Side-chain requirements of a minibinder against a DUF1858 domain

A histidine on one of the target's helices is the most distinctive residue of this site, since three helices of the starting binder converge on it. The target is a DUF1858 domain-containing protein from an Elusimicrobiota bacterium, and the sequence used may be one domain of it. The binder is a helical minibinder of 88 residues. All structures and outcomes here are model predictions, untested by experiment.

Target sequence: MEEKIINPDWTLFEILEKYPQAENVLYSLGFAGVKNPVMKNTHARIMTLRKGCSHLGIEEKKVKEELEKAGFKISF

Starting binder sequence: MSYYEKALERYKNISDEELEEMAFALSQKLAAGEISPEEIIEQAAVAQVMLESYKRKGKMSKRERELMEKAAEIMLKLAEKAEKELNQ

Modelled complex:
């Protein structure tokens, strides 16, 4: 039985490589670059989910809530 | 000297923290579609200087290095196109 665990210190690139289905959730939370072809192949390789929350002013509590609604587990 | 090489020289003495802030700011311009050819070149230079600094300091796992190297490679290709635009 496989749980869909996301490490917030993975880059956005790594998260989407492992769980492509997280893309829409991350986009709706404000991570607009996850759908931008250039950004997803450049900046997403450098930006962790934790750093992205800090830089974009997105609440970690809200990110956790929305990812959990989508069937992921995450602990900041 | 190319615009890219001049940018590398400007950033070689900038702290990792300032480089990271610059990289983030440039990423926001890219996302907004408001990035200029000069800024595309700056982005590539910032990424390369950060990569070299992190490698020298041993700050990255092997996986992190591979990801950052690929990002810098793609940014350099974009910078080469931007350089041609500026040289007309």
């Amino acid at each position: 039985m496989e749980e869909k665990i996301i490490n917030p210190d993975w880059t956005l690139f790594e998260i989407l490589e492992k769980y492509p289905q997280a893309e829409n959730v991350l986009y709706s939370l404000g991570f607009a670059g996850v759908k931008n072809p250039v950004m997803k192949n450049t900046h997403a390789r450098i930006m962790t989910l934790r750093k992205g929350c800090s830089h974009l002013g997105i609440e970690e509590k809200k990110v956790k809530e929305e990812l959990e609604k989508a069937g992921f587990k995450i602990s900041f | 000297m190319s615009y890219y090489e001049k940018a590398l020289e400007r950033y070689k003495n900038i702290s990792d923290e300032e480089l990271e802030e610059m990289a983030f700011a440039l990423s926001q311009k890219l996302a907004a579609g408001e990035i200029s050819p000069e800024e595309i070149i700056e982005q590539a230079a910032v990424a390369q200087v950060m990569l070299e600094s992190y490698k020298r300091k041993g700050k990255m796992s092997k996986r992190e290095r591979e990801l950052m190297e690929k990002a810098a490679e793609i940014m350099l290709k974009l910078a080469e196109k931007a350089e041609k635009e500026l040289n007309q």

That histidine, the target's His43, is met by the binder's Ser27, Gln43 and Met75, from helices 2, 3 and 4 respectively. Helix 2 also lies against the target's Val38, Met39, His55 and Leu56. Helix 4 covers the target's Phe13, Asn41, Thr42, Arg45 and Ile46, and its Arg63 forms salt bridges with the target's Glu14 and Glu17. Each trial makes one substitution in the incumbent, the best design so far, and is compared with it.

1. With A31L, predicted binding falls sharply. Ala31, on binder helix 2, rests against the target's Met39, whereas the leucine variant cannot be placed on the target with confidence. There are thus no new contacts to explain the loss, and the result speaks only for leucine in this particular sequence. The starting design remains the incumbent.

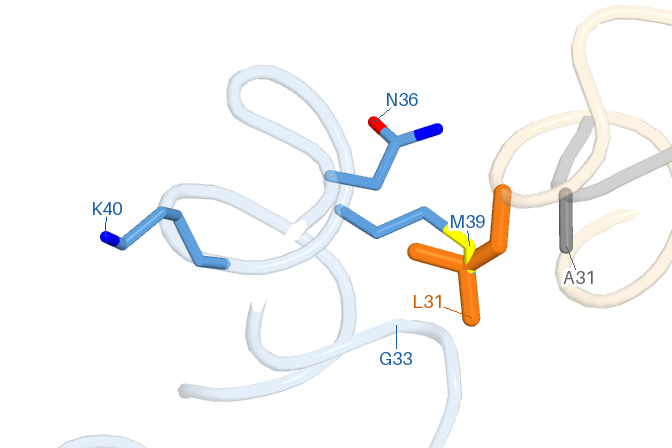
A31L overlaid on the earlier design's pose near the target's Gly33, Asn36, Met39 and Lys40, with the old side chain gray, the new one orange and target residues blue. Each close-up shows one of several predicted models, with close polar atoms joined by dashes; the discussion ignores those that don't recur across predictions.

2. Introducing E20R is predicted to loosen the binder's grip greatly. Glu20, on binder helix 2, only grazes the target's Lys51, and the arginine variant has no dependable bound structure. The substitution reverses a charge beside a lysine, so repulsion is a plausible cause, although the original contact is faint. Glu20 is kept.

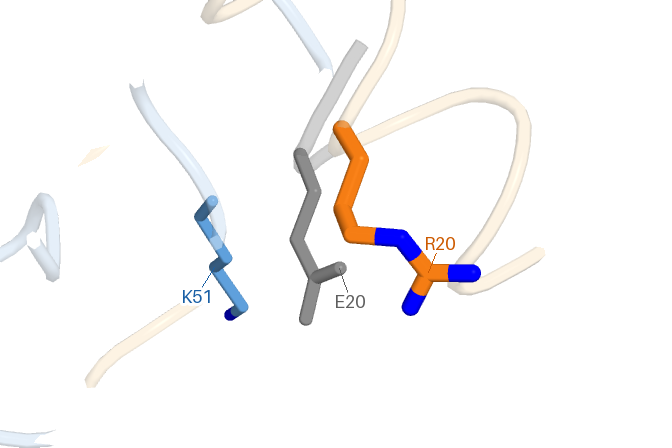
E20R overlaid on the earlier design's pose beside the target's Lys51.

3. The F24Y variant is expected to bind far less tightly than the incumbent. Phe24, on binder helix 2, lies against the target's His55 and Leu56, and with tyrosine the model settles on no convincing arrangement. The only addition is a hydroxyl, which may lack room or a hydrogen-bonding partner in this partly nonpolar patch. Phe24 stays.

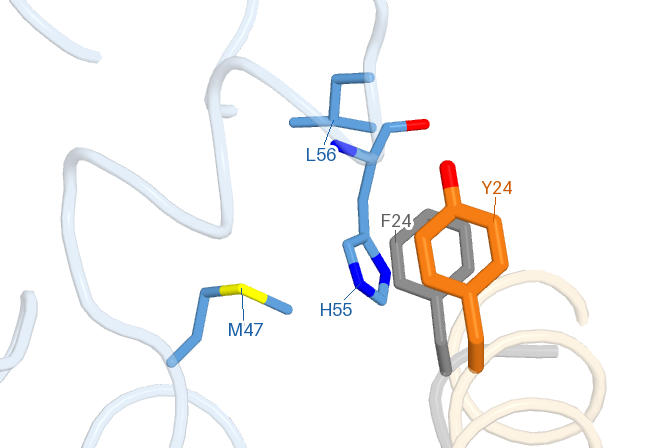
F24Y overlaid on the earlier design's pose among the target's Met47, His55 and Leu56.

4. For A23N, the predicted outcome is a loss of affinity. Ala23, on binder helix 2, makes marginal contact with the target's His43, and the placement of the asparagine variant is uncertain. Asparagine is larger, more polar and less favorable in a helix than alanine, and the contacts cannot say which of these matters. The substitution is dropped.

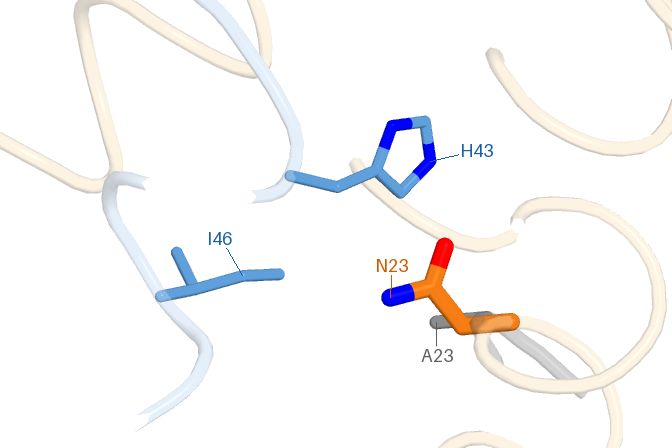
A23N near the target's His43 and Ile46.

5. M68F is, by prediction, a large improvement. Met68, on binder helix 4, has no consistent contact with the target, but Phe68 packs against the target's Ile46. A rigid aromatic ring offers a broad nonpolar face to an aliphatic side chain, and probably covers surface that the flexible methionine leaves unused. The variant becomes the incumbent.

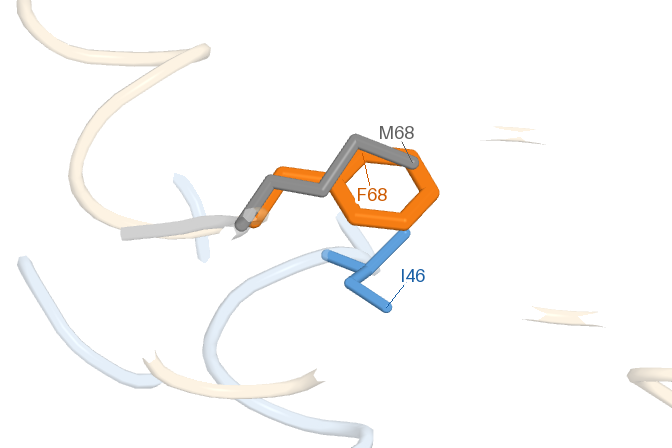
M68F beside the target's Ile46.

6. With A31L, now made in the presence of Phe68, predicted binding rises. Where the binder's Ala31 touches only the target's Met39, Leu31 also reaches the target's Ala32 and the loop residue Asn36. The same substitution fares very badly in trial 1, and Phe68 is the only difference between the backgrounds. One reading is that a better-anchored helix 4 holds the binder in a position where the leucine can add useful contact. Leu31 is carried forward with Phe68.

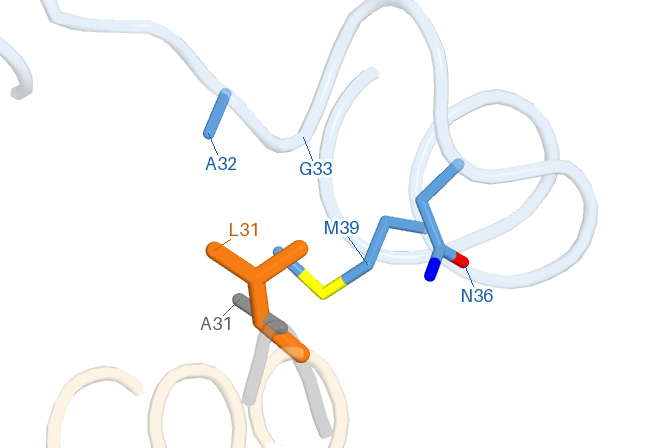
A31L among the target's Ala32, Gly33, Asn36 and Met39.

7. Introducing M75L weakens the modelled grip severely. Met75, on binder helix 4, lies across the target's Thr42 and His43, and no reliable complex emerges with leucine. The two side chains are similar in size and both nonpolar, which suggests that shape matters here: a branched leucine may be unable to follow the path of the slender methionine. Met75 is retained.

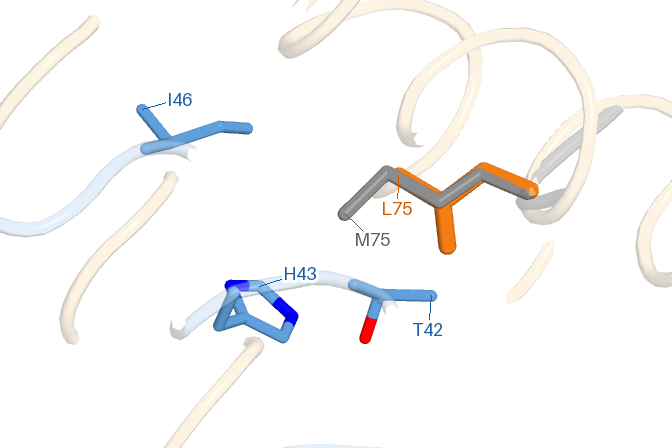
M75L overlaid on the earlier design's pose near the target's Thr42, His43 and Ile46.

8. The A71L variant is expected to bind much more weakly than the incumbent. Ala71, on binder helix 4, nestles against the target's Thr42, Arg45 and Ile46, while the leucine variant finds no well-defined position. When a methyl group is surrounded in this way, the two helices are probably too close to admit a bulky side chain. Ala71 stays.

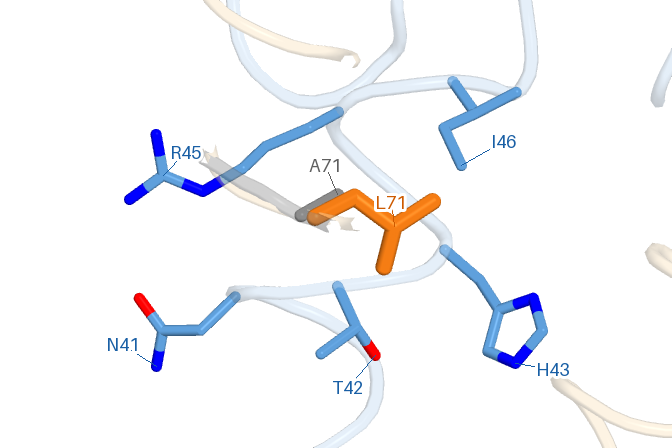
A71L overlaid on the earlier design's pose against the target's Asn41, Thr42, His43, Arg45 and Ile46.

9. For L30K, the predicted outcome is a large loss of affinity. Leu30, on binder helix 2, packs against the target's Val38 and Met39, and the model cannot confidently position the lysine variant. Both partners are nonpolar, so the likely cost is that of giving up hydrophobic contact and bringing a charge where nothing compensates it. Leu30 is kept.

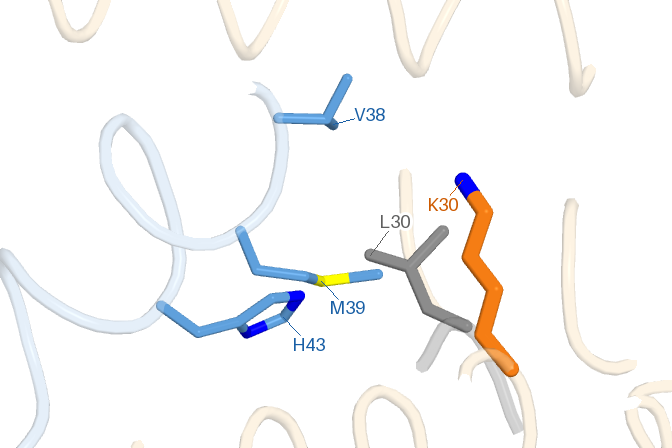
L30K near the target's Val38, Met39 and His43.

10. E64Q is, by prediction, an improvement. Glu64, on binder helix 4, scarcely reaches the target's Asp9, whereas Gln64 hydrogen-bonds to the backbone of that loop residue and to the target's Glu14. The amide presumably helps by removing a negative charge from acidic surroundings and supplying a hydrogen-bond donor. Elsewhere, Tyr54 on binder helix 3 gains a hydrogen bond to the target's Lys51, so the benefit may not be wholly local. The incumbent now carries Leu31, Gln64 and Phe68.

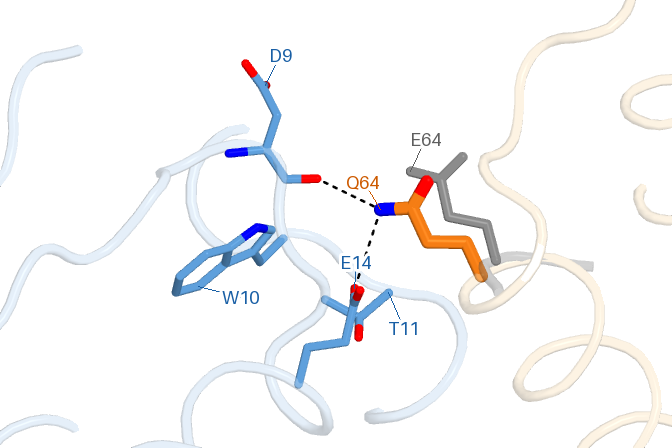
E64Q among the target's Asp9, Trp10, Thr11 and Glu14.

11. With E21D, predicted binding stays about where it is. Glu21, on binder helix 2, only brushes the target's His55, while the shorter Asp21 forms a hydrogen bond to it. The new bond brings no evident advantage, perhaps because a polar contact at the edge of an interface largely replaces bonds to water. The incumbent keeps Glu21.

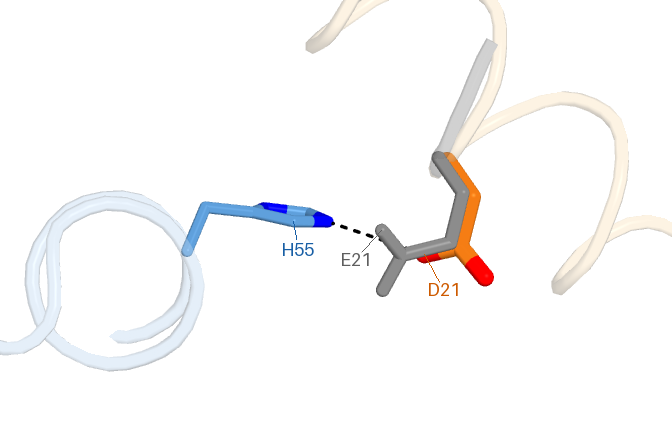
E21D beside the target's His55.

12. Introducing M75W is predicted to loosen the grip. The binder's Trp75 preserves the methionine's contacts with the target's Thr42 and His43 and extends to Ile46, but the bond between the binder's Tyr54 and the target's Lys51 disappears. The bulky indole may shift the binder enough to cost more elsewhere than it gains locally. Met75 again stays.

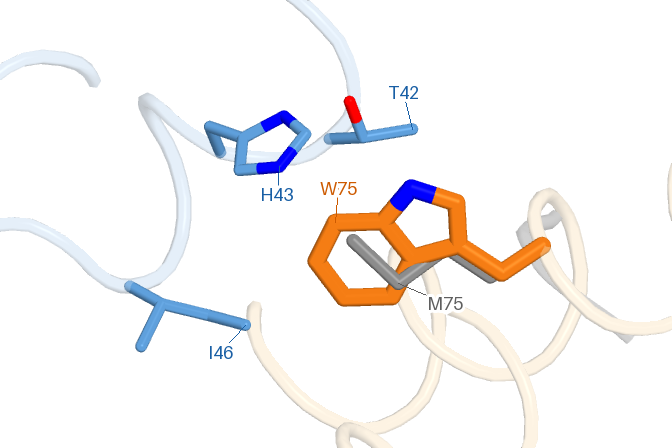
M75W against the target's Thr42, His43 and Ile46.

13. The L67Q variant is expected to bind less tightly than the incumbent. Leu67, on binder helix 4, packs against the target's Phe13, Glu14 and Arg45. Gln67 still touches Phe13 and Arg45 and adds a hydrogen bond to the latter, but loses Glu14. That bond apparently does not repay the loss of leucine's nonpolar surface beside an aromatic ring and the aliphatic stems of charged residues. Leu67 is retained.

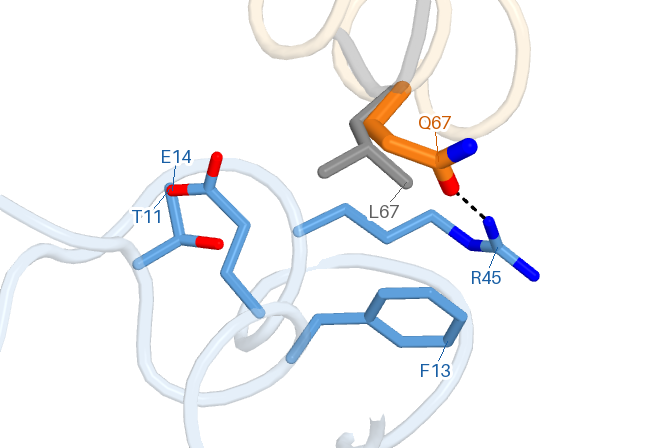
L67Q among the target's Thr11, Phe13, Glu14 and Arg45.

14. For F68W, the predicted outcome is a steep fall in affinity. The binder's Trp68 meets the target's Ile46 as Phe68 does, yet the hydrogen bond from the binder's Tyr54 to the target's Lys51 is lost. These contacts hardly account for so large an effect. Taken with trial 5, the result suggests a space that suits a phenyl ring but takes an indole only with strain. Phe68 is kept.

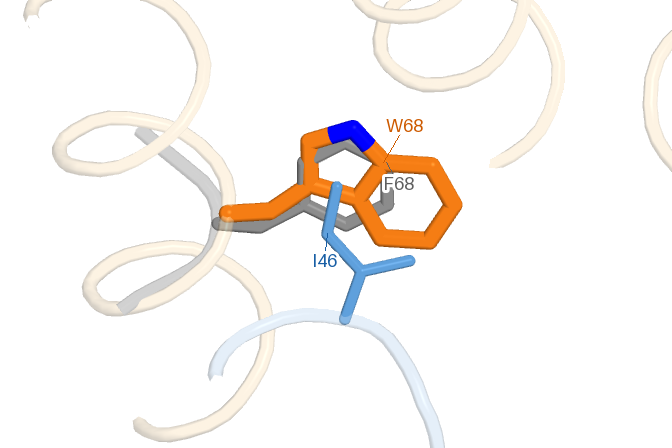
F68W beside the target's Ile46.

15. E20Q is, by prediction, an impairment. In the present incumbent, the binder's Glu20 forms a salt bridge with the target's Lys51, whereas Gln20 merely skims Lys51 and His55. The binder's Tyr54 also loses its bond to Lys51, and its Ser27 loses contact with the target's Met39. Both neutralizing and reversing this charge are unfavorable, which points to the carboxylate as the useful feature. Glu20 stays.

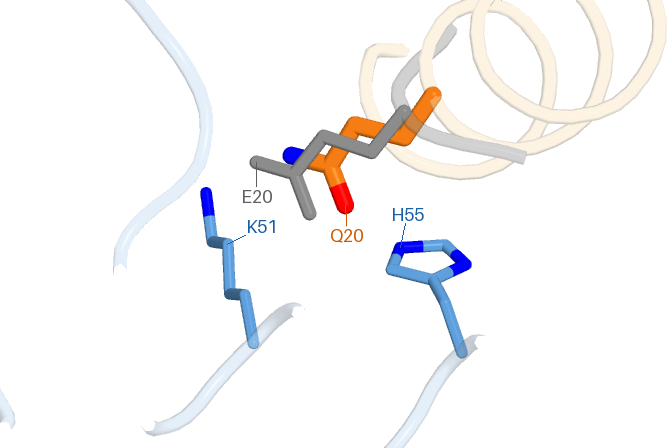
E20Q near the target's Lys51 and His55.

16. With M75H, predicted binding falls. The binder's His75 keeps the methionine's contact with the target's Thr42 but not with His43, and the binder's Gln43 also stops packing against that histidine. Since leucine, tryptophan and histidine all fare worse here, the position seems to favor a flexible, unbranched, nonpolar side chain. Met75 is retained.

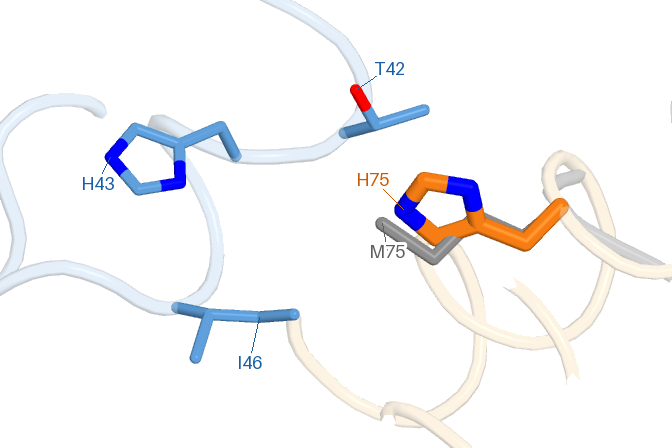
M75H near the target's Thr42, His43 and Ile46.

17. Introducing S27T weakens the modelled grip greatly. Ser27, on binder helix 2, lies against the target's Met39 and His43, and Thr27 keeps both contacts while adding a hydrogen bond to His43. The contacts therefore do not explain the loss. Threonine's extra methyl group may crowd a close approach, or its branching may disturb the helix. Ser27 is kept.

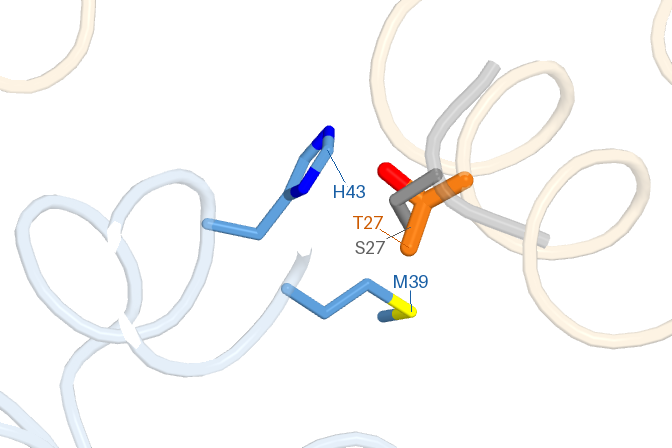
S27T against the target's Met39 and His43.

The best design overall is the incumbent established in trial 10, A31L/E64Q/M68F. It is predicted to bind far better than the starting design, and its interface is modelled with confidence.

Final binder sequence: MSYYEKALERYKNISDEELEEMAFALSQKLLAGEISPEEIIEQAAVAQVMLESYKRKGKMSKRQRELFEKAAEIMLKLAEKAEKELNQ

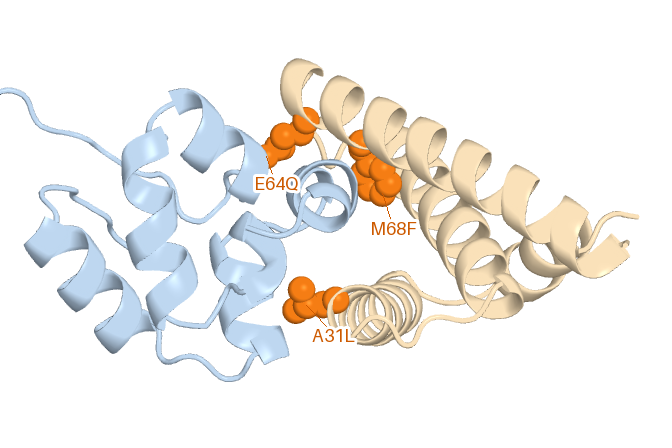
The whole final complex, with the target pale blue, the binder pale orange and the side chains that differ from the start as orange spheres.

The predictions favor a closely fitted, largely nonpolar center. On binder helix 4, this means phenylalanine at 68 against the target's Ile46, a small alanine at 71 against Thr42, Arg45 and Ile46, flexible methionine at 75 across Thr42 and His43, and leucine at 67 beside Phe13. On binder helix 2, they favor phenylalanine at 24 against the target's His55 and Leu56, alanine at 23 and serine at 27 near His43, and leucine at 30 against Val38 and Met39. Leucine at 31, which in the final complex rests on the target's Ala32 and Asn36, is favored only with Phe68 present.

Around this center, the predictions favor polar groups matched to the target's charges: an acid at binder position 20 for the target's Lys51, and a neutral amide at 64 for Asp9 and Glu14. Position 21 accepts either acid. The binder's Gln43, Tyr54, Arg63, Lys70 and Ile74 also contact the target, but are never varied. The predictions count against extra bulk at 23, 27 or 71, tryptophan at 68, branching or rings at 75, polar replacements at 24, 30 or 67, and loss of the negative charge at 20. An added hydrogen bond is not in itself a sign of better predicted binding, as the variants at 21, 27 and 67 show.